Client: What surface of the target does the binder cover?

Consultant: A patch of helices, loops and a little strand on a bacterial YCII-related domain-containing protein. The structures and binding effects we discuss are inferred by computation, not observed.

Client: The target sequence is MENRTKSKFLVIYQDLNYDIPFTPELSDELTKKHVEHCRDLDSRGILFLCGPVMGEEKGMFILSAESLEEAEDCVNRDPFIINKCYKSYVINEIEEANAGNNYLLEKYLSGE

The starting binder, a nanobody numbered sequentially along its chain, is EVQLVESGGGLVQAGGSLRLSCVASGINIRYSIMAWYRQPPGNERDWVATINIYFKRYADSVKGRFTVSRDNAKNTLYLQMNSLEPEDTATYYCWDLENEIWGQGTLVTVSS

Modelled complex:
Amino acid sequence: MENRTKSKFLVIYQDLNYDIPFTPELSDELTKKHVEHCRDLDSRGILFLCGPVMGEEKGMFILSAESLEEAEDCVNRDPFIINKCYKSYVINEIEEANAGNNYLLEKYLSGE
Amino acid sequence: EVQLVESGGGLVQAGGSLRLSCVASGINIRYSIMAWYRQPPGNERDWVATINIYFKRYADSVKGRFTVSRDNAKNTLYLQMNSLEPEDTATYYCWDLENEIWGQGTLVTVSS
């Protein structure tokens, strides 16, 4: 099915959970599992960009997915979410603005 | 070639505060999994706190009183210790997981 359109979804992991007493070794193990999750999403064409949000103790993903439900399923399988490293996340669809669409001016001028 | 040098230990009265420093060379602490451990007199080393780029974690005995942090520009790891108790008396070590390197330690003595 090559006709489906993917959308971008901004995910913010928030409310860092300090109640989990991970030693350095357990923290390393969890981080490696998180990286494996990221690699899997990338190999499936879902991961657009991710990283820690410096200064805010938050995590960020931009996912390219066919629906909000698919994006949520990906987030809920992240070892950081499974292990409650963050107490919550928010997810919202975003409209990509880039040089190719002149930062959305092309869509504005077309009236769509 | 990797070296960790702790400083900031000393004698402090119960209820007081102290800030330990660990200056690193030969590694970039921004991306490292680093930890503080402590060794009370006549006892084994106990884990105190862990930091990596994603999150921080603390042992239950110090949670709410100690804060681990880093200054990436100075390549320095910190342990802010507040509301100190006599059972916090120990030699404190910083630790780099990847290279398995300890510092020389800095002694903290908390008097009643």

The starting design has no reliable pose, so the contacts of its CDR2 residue Y54 are unknown. What is your verdict on Y54L: a help, a hindrance or neither?

Consultant: Neither, by prediction. The pose stays uncertain with leucine, and Y54 remains.

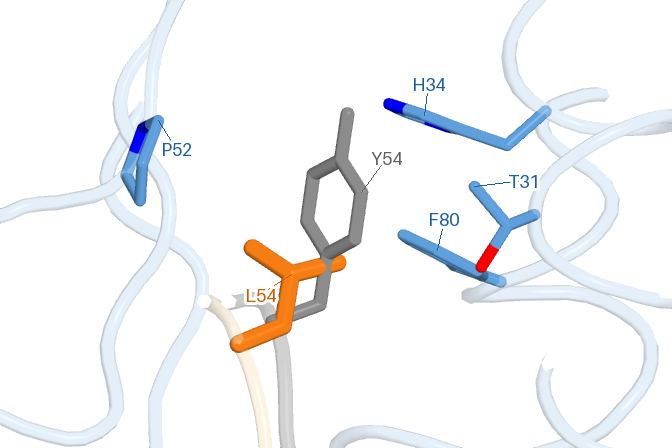
Binder swap Y54L near target T31, H34, P52 and F80, with the old side chain gray, the new one orange and target residues blue. Throughout, dashed lines are the polar contacts of just the one model drawn; the text goes by what most predictions agree on, which may be fewer bonds.

Client: Does T50E, at another CDR2 position with unknown contacts, leave affinity intact?

Consultant: No, predicted affinity drops. There is still no dependable pose to explain why, and T50 stays.

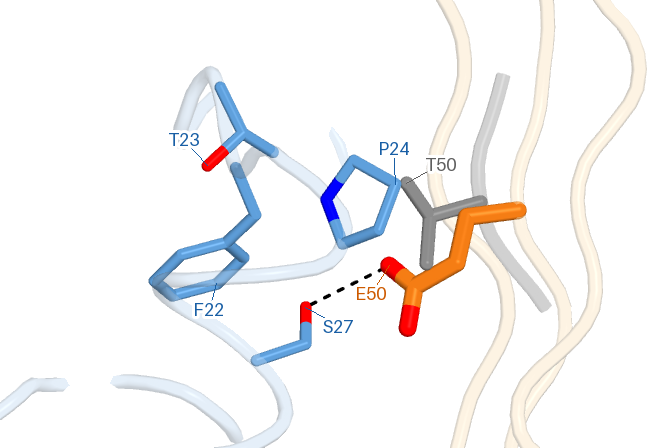
Binder swap T50E near target F22, T23, P24 and S27.

Client: Is binding diminished in the S32D+Y54F mutant, which changes CDR1 and CDR2 residues whose contacts are likewise unknown?

Consultant: No, it is predicted to be enhanced, and this becomes the working design. A pose emerges with F54 against target T31, H34 and F80, while binder D32 finds no lasting partner. The ring plausibly suits those aromatic neighbours, but the two swaps share the credit.

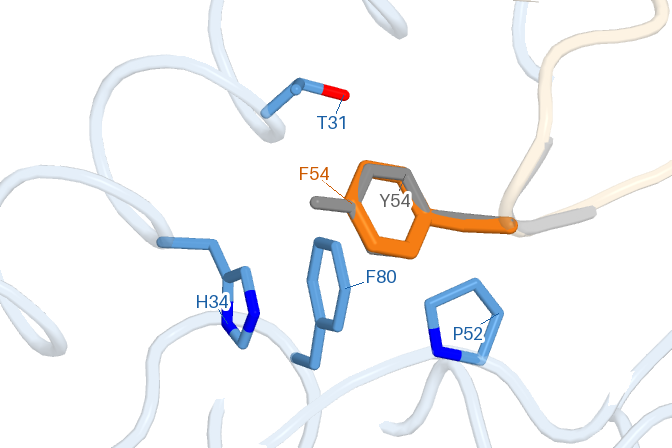
Binder swap Y54F near target T31, H34, P52 and F80.

Client: In CDR3, L97 rests against target P24 and D28. Compared with the working design, does L97H improve binding?

Consultant: Yes, modelled binding improves, so we keep it. Histidine retains both contacts and adds target E25. A polar ring probably suits this acidic spot better than leucine does.

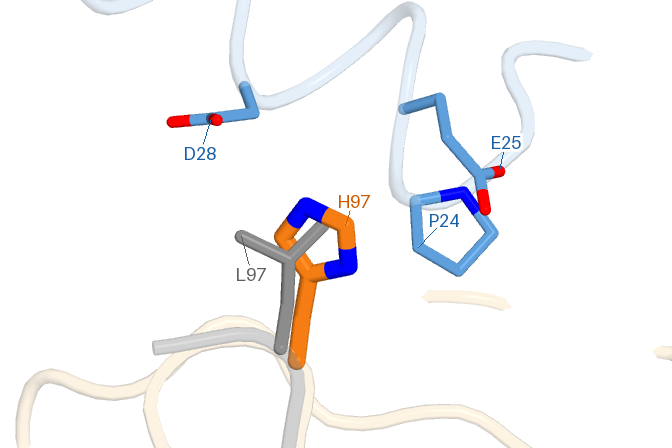
Binder swap L97H near target P24, E25 and D28.

Client: R57 in CDR2 hydrogen-bonds to the backbone of target N17 and I20 and lies against I20 and F22. Does R57G help or hinder?

Consultant: It is predicted to help greatly, and joins the working design. Glycine gives up those bonds and only grazes target F22. Perhaps a side chain here crowds the target loop, or glycine lets CDR2 bend more favorably.

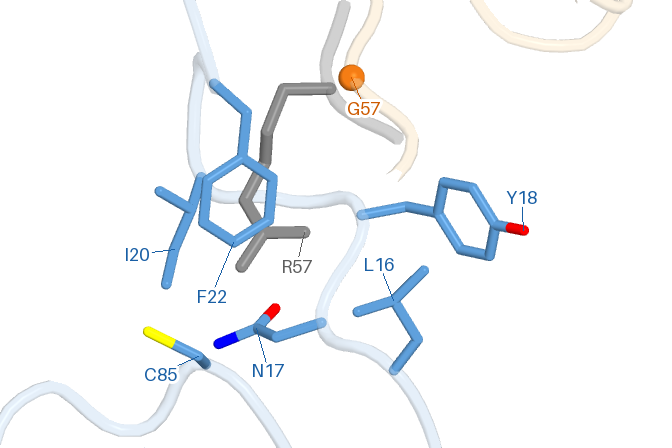
Binder swap R57G near target L16, N17, Y18, I20, F22 and C85.

Client: N52 in CDR2 hydrogen-bonds to target T31. Does affinity survive N52D?

Consultant: Yes, computed affinity is about the same, and N52 stays for now. Aspartate loses the bond and just brushes target S27, while binder F55 picks up target Y86. That bond seems dispensable.

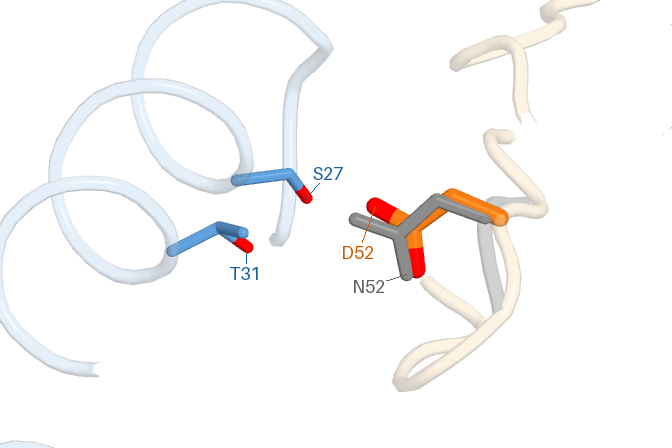
Binder swap N52D near target S27 and T31.

Client: Binder G57 only grazes target F22. Does G57E diminish binding?

Consultant: Yes, sharply, in the prediction. Glutamate lies against target Y18, I20 and F22 and bonds to the I20 backbone. But binder F54 loses target H34, and framework K63 loses its bond to the target Y18 backbone. Filling this space appears to shift the binder.

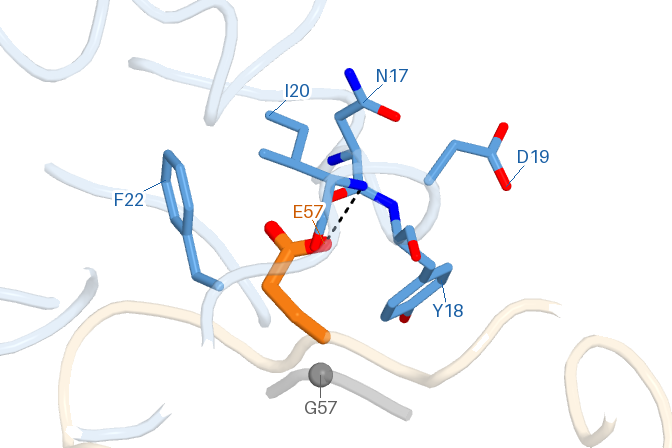
Binder swap G57E near target N17, Y18, D19, I20 and F22.

Client: Would G57L, putting a hydrophobic group at that light F22 contact, improve on the working design?

Consultant: No, predicted binding declines steeply. Leucine reaches target L16, Y18 and F22. Despite some gains elsewhere, binder F54 loses its backbone bond to target Y86, K56 its salt bridge to target E57, and Y58 its contact with target Y18. Charge alone therefore seems unlikely to be the trouble here.

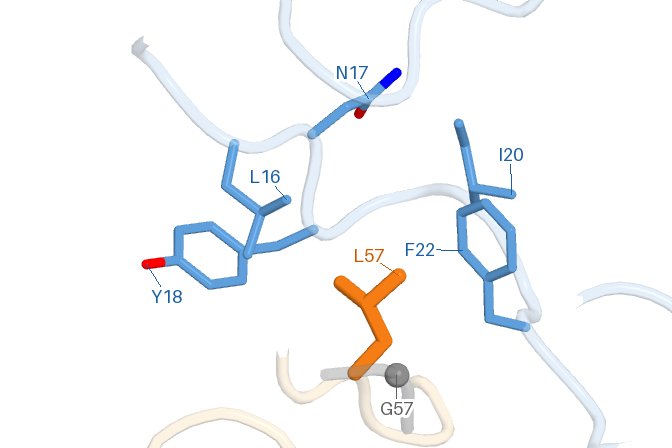
Binder swap G57L near target L16, N17, Y18, I20 and F22.

Client: What is your verdict on I33Q+I53L+F55W+H97L? Binder I33 contacts target P24, S27 and D28, and I53 skims target P52. F55 sits against target L16, F22, S27 and F80, and H97 against target P24, E25 and D28.

Consultant: A predicted hindrance. Tryptophan touches more of the target and L53 reaches target M54, but Q33 loses target P24 and L97 loses target E25. Undoing the helpful histidine swap probably contributes, though no swap is isolated.

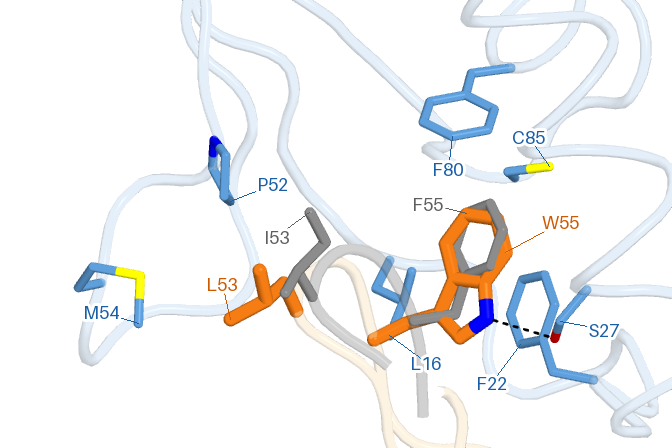
Binder swaps F55W and I53L near target L16, F22, S27, P52, M54, F80 and C85.

Client: K56 in CDR2 forms a salt bridge with target E57. Does K56T leave affinity intact?

Consultant: Yes, modelled affinity holds, and we stay with K56. Threonine hydrogen-bonds to the same glutamate, so a neutral polar partner may be enough.

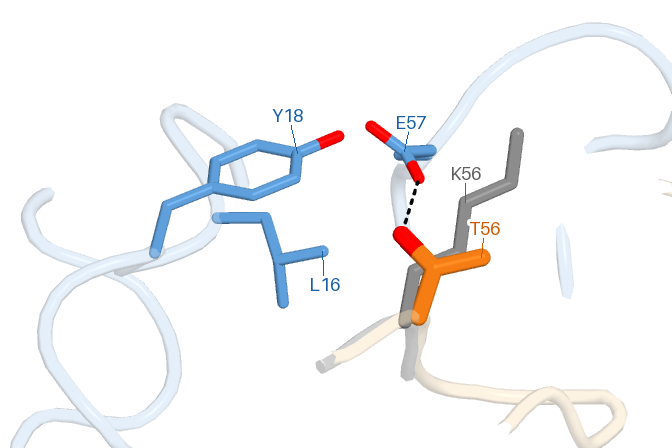
Binder swap K56T near target L16, Y18 and E57.

Client: Is binding diminished in R30L+F55Y+G57D+Y58L? Binder R30 skims target M54, F55 sits in its patch around target F22 and F80, G57 grazes F22, and Y58 leans on target Y18.

Consultant: Yes, predicted binding falls heavily, and no reliable pose remains. Given the other mutants at binder position 57, losing glycine is a likely cause, but any of the swaps could contribute.

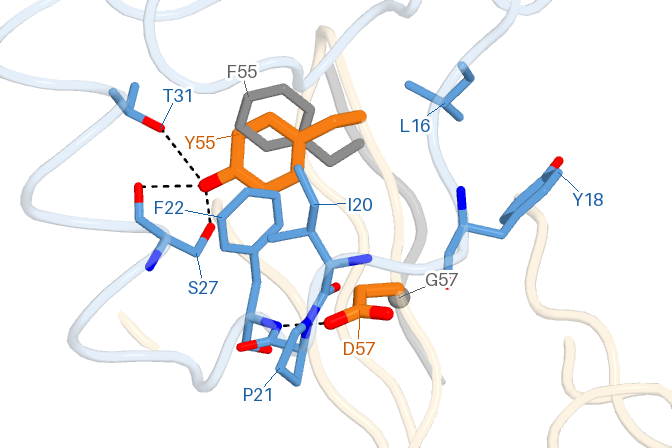
Binder swaps F55Y and G57D near target L16, Y18, I20, P21, F22, S27 and T31.

Client: Does N52Q+F54Y+F55T+Y58E improve on the working design? Binder N52 bonds to target T31, while F54 contacts target T31, H34 and F80 and makes a backbone bond to Y86. F55 and Y58 sit as just described.

Consultant: No, computed binding declines. Both hydrogen bonds survive, but Y54 packs only against target F80, T55 keeps only target L16 and F22, and E58 lets go of target Y18. The combined loss of packing may explain it.

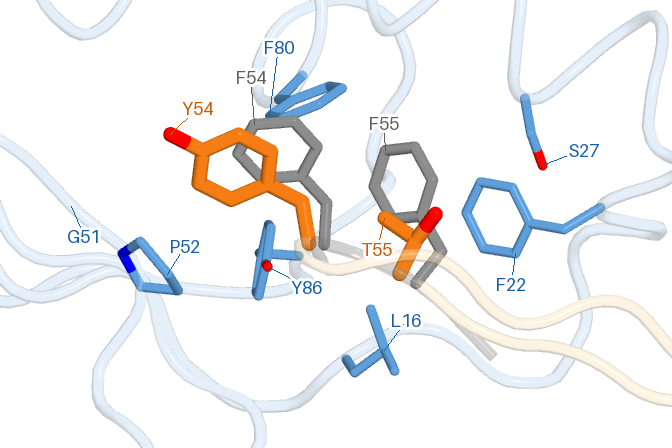
Binder swaps F54Y and F55T near target L16, F22, S27, G51, P52, F80 and Y86.

Client: Is F55R a help or a hindrance, replacing the ring against target L16, F22, S27 and F80?

Consultant: Neither, really, in the prediction, so F55 stays. Arginine still lies along target L16 and F22 and bonds to the backbone of target N17 and C85. Its long stem and polar tip may make up for the ring.

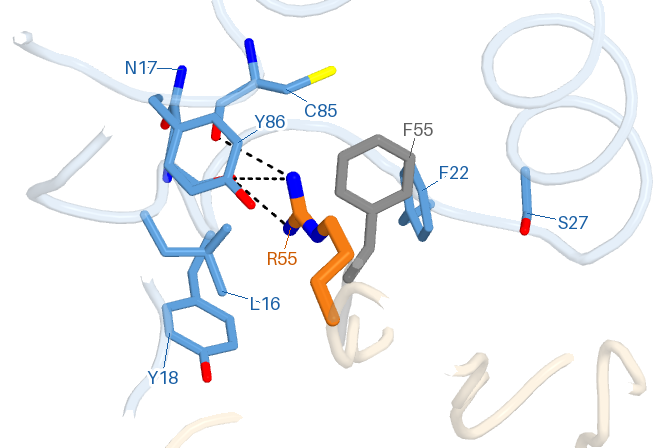
Binder swap F55R near target L16, N17, Y18, F22, S27, C85 and Y86.

Client: Does Y31H+N52D+E98T+E100K leave affinity intact? Binder Y31 in CDR1 and E100 in CDR3 have no lasting contacts, N52 bonds to target T31, and E98 lies near target D28.

Consultant: Predicted affinity actually increases, and all four swaps enter the working design. Binder D52 brushes target S27, and the other new residues have no stable partners. N52D made little difference alone, so relieving repulsion between binder E98 and target D28 is a plausible reason, though it is not isolated.

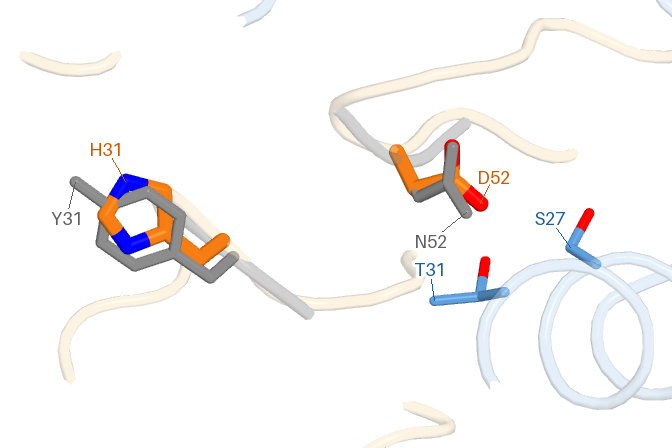
Binder swaps N52D and Y31H near target S27 and T31.

Client: Binder G57 grazes target F22, and W95 in CDR3 skims target P24. Is binding diminished with G57M+W95Y?

Consultant: Yes, the predicted loss is large. Methionine contacts target Y18 and F22, while Y95 loses touch with the target. Binder F54 loses target T31 and its bond to Y86. This resembles the earlier disturbances from position 57, although W95Y may add to it.

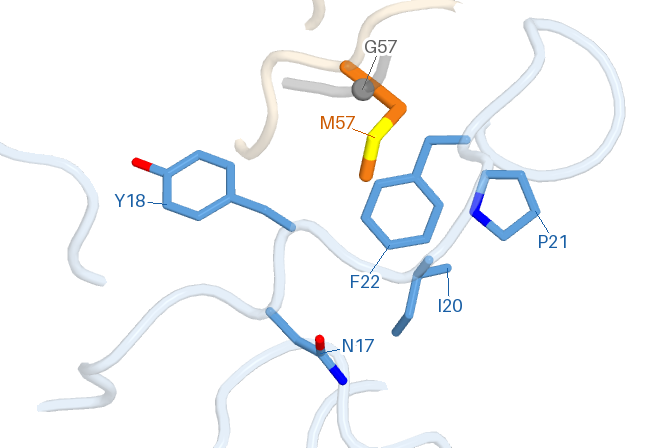
Binder swap G57M near target N17, Y18, I20, P21 and F22.

Client: Binder D52 just brushes target S27. Does D52E bind better than the working design?

Consultant: No, modelled binding declines. Glutamate presses against target S27, and binder F55 loses its own contact there. With the charge unchanged, the extra length is the likely problem.

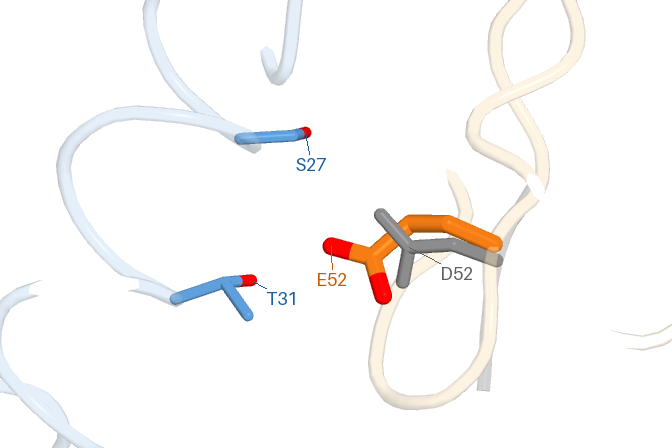
Binder swap D52E near target S27 and T31.

Client: What about D52P+I53S+F54L+H97F: help or hindrance? Binder D52 and I53 lightly touch target S27 and P52 respectively. F54 holds target T31, H34, F80 and Y86, and H97 meets target P24, E25 and D28.

Consultant: A severe hindrance, by prediction. Binder L54 contacts only target P52 and F80, and S53 loses touch. The proline still brushes target S27, and F97 keeps histidine's neighbours without its polarity. Losing the ring at 54 or stiffening CDR2 with proline could be responsible, but these effects can't be separated.

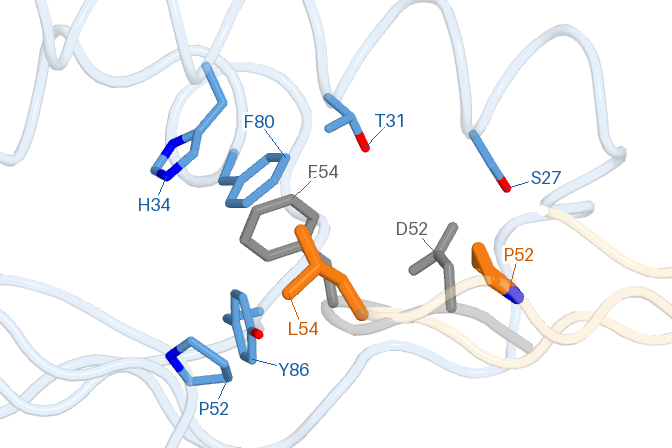
Binder swaps F54L and D52P near target S27, T31, H34, P52, F80 and Y86.

Client: Does I53L+F54Y, changing the same light contact with target P52 and the same ring, leave affinity intact?

Consultant: Yes, predicted affinity is on a par, and the working design stands. Binder L53 contacts target P52 and M54. Y54 trades target T31 and H34 for G51, P52 and G59, keeping F80 and the Y86 bond. Tyrosine seems acceptable, at least beside leucine.

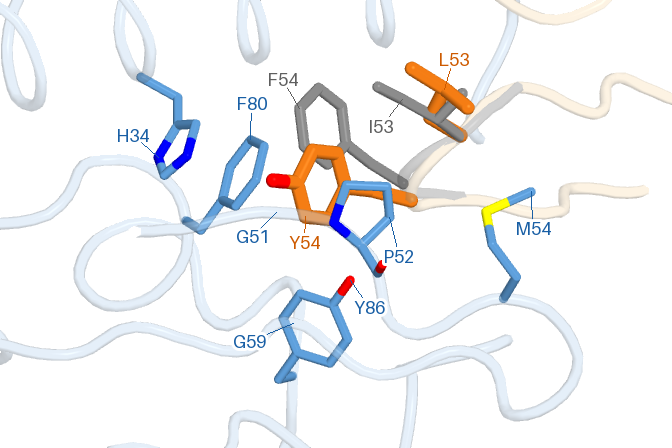
Binder swaps F54Y and I53L near target H34, G51, P52, M54, G59, F80 and Y86.

Client: Is binding diminished in I53T+G57M, which alters the light contacts with target P52 and F22?

Consultant: Yes, greatly, as computed. Threonine skims target P52 much as isoleucine did, while methionine contacts target L16 and F22. Binder F54 again loses target T31 and the Y86 bond. Both methionine mutants share this pattern, which points toward position 57.

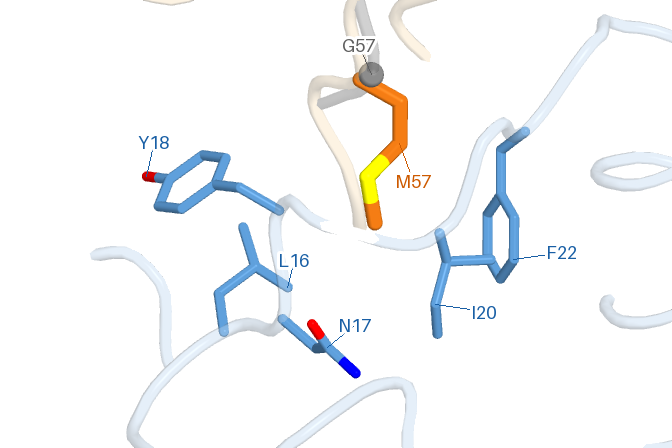
Binder swap G57M near target L16, N17, Y18, I20 and F22.

Client: Which design is best overall?

Consultant: The one carrying Y31H+S32D+N52D+Y54F+R57G+L97H+E98T+E100K. It is predicted to bind far better than the start, with a confidently modelled interface.

Its sequence is EVQLVESGGGLVQAGGSLRLSCVASGINIRHDIMAWYRQPPGNERDWVATIDIFFKGYADSVKGRFTVSRDNAKNTLYLQMNSLEPEDTATYYCWDHTNKIWGQGTLVTVSS

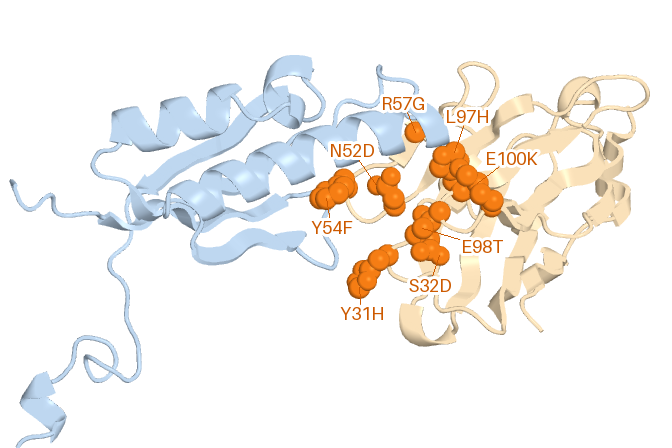
The whole final complex, with the target pale blue, the binder pale orange and side chains that differ from the start as orange spheres.

Client: What does this target want from a binder?

Consultant: The predictions favor an aromatic ring at binder position 54, against target F80 and with a backbone bond to Y86. Beside it, F55 covers target F22, S27, L30, F80 and C85, although arginine does about as well. Position 56 accepts lysine or threonine as a partner for target E57.

Binder I33, A35, Y37 and W47 gather around target P24. T50 bonds to the backbone of target F22, and Y58 and K63 hold target Y18. Most of these are not varied alone, so their individual worth is uncertain. By target E25 and D28, the models prefer histidine to leucine at binder position 97, and possibly no acid at 98.

Above all, they favor glycine at binder position 57, where every side chain tried accompanies much weaker predicted binding, even when it adds contacts. They also argue against glutamate at binder position 50, and for a short asparagine or aspartate at 52 over the longer glutamate.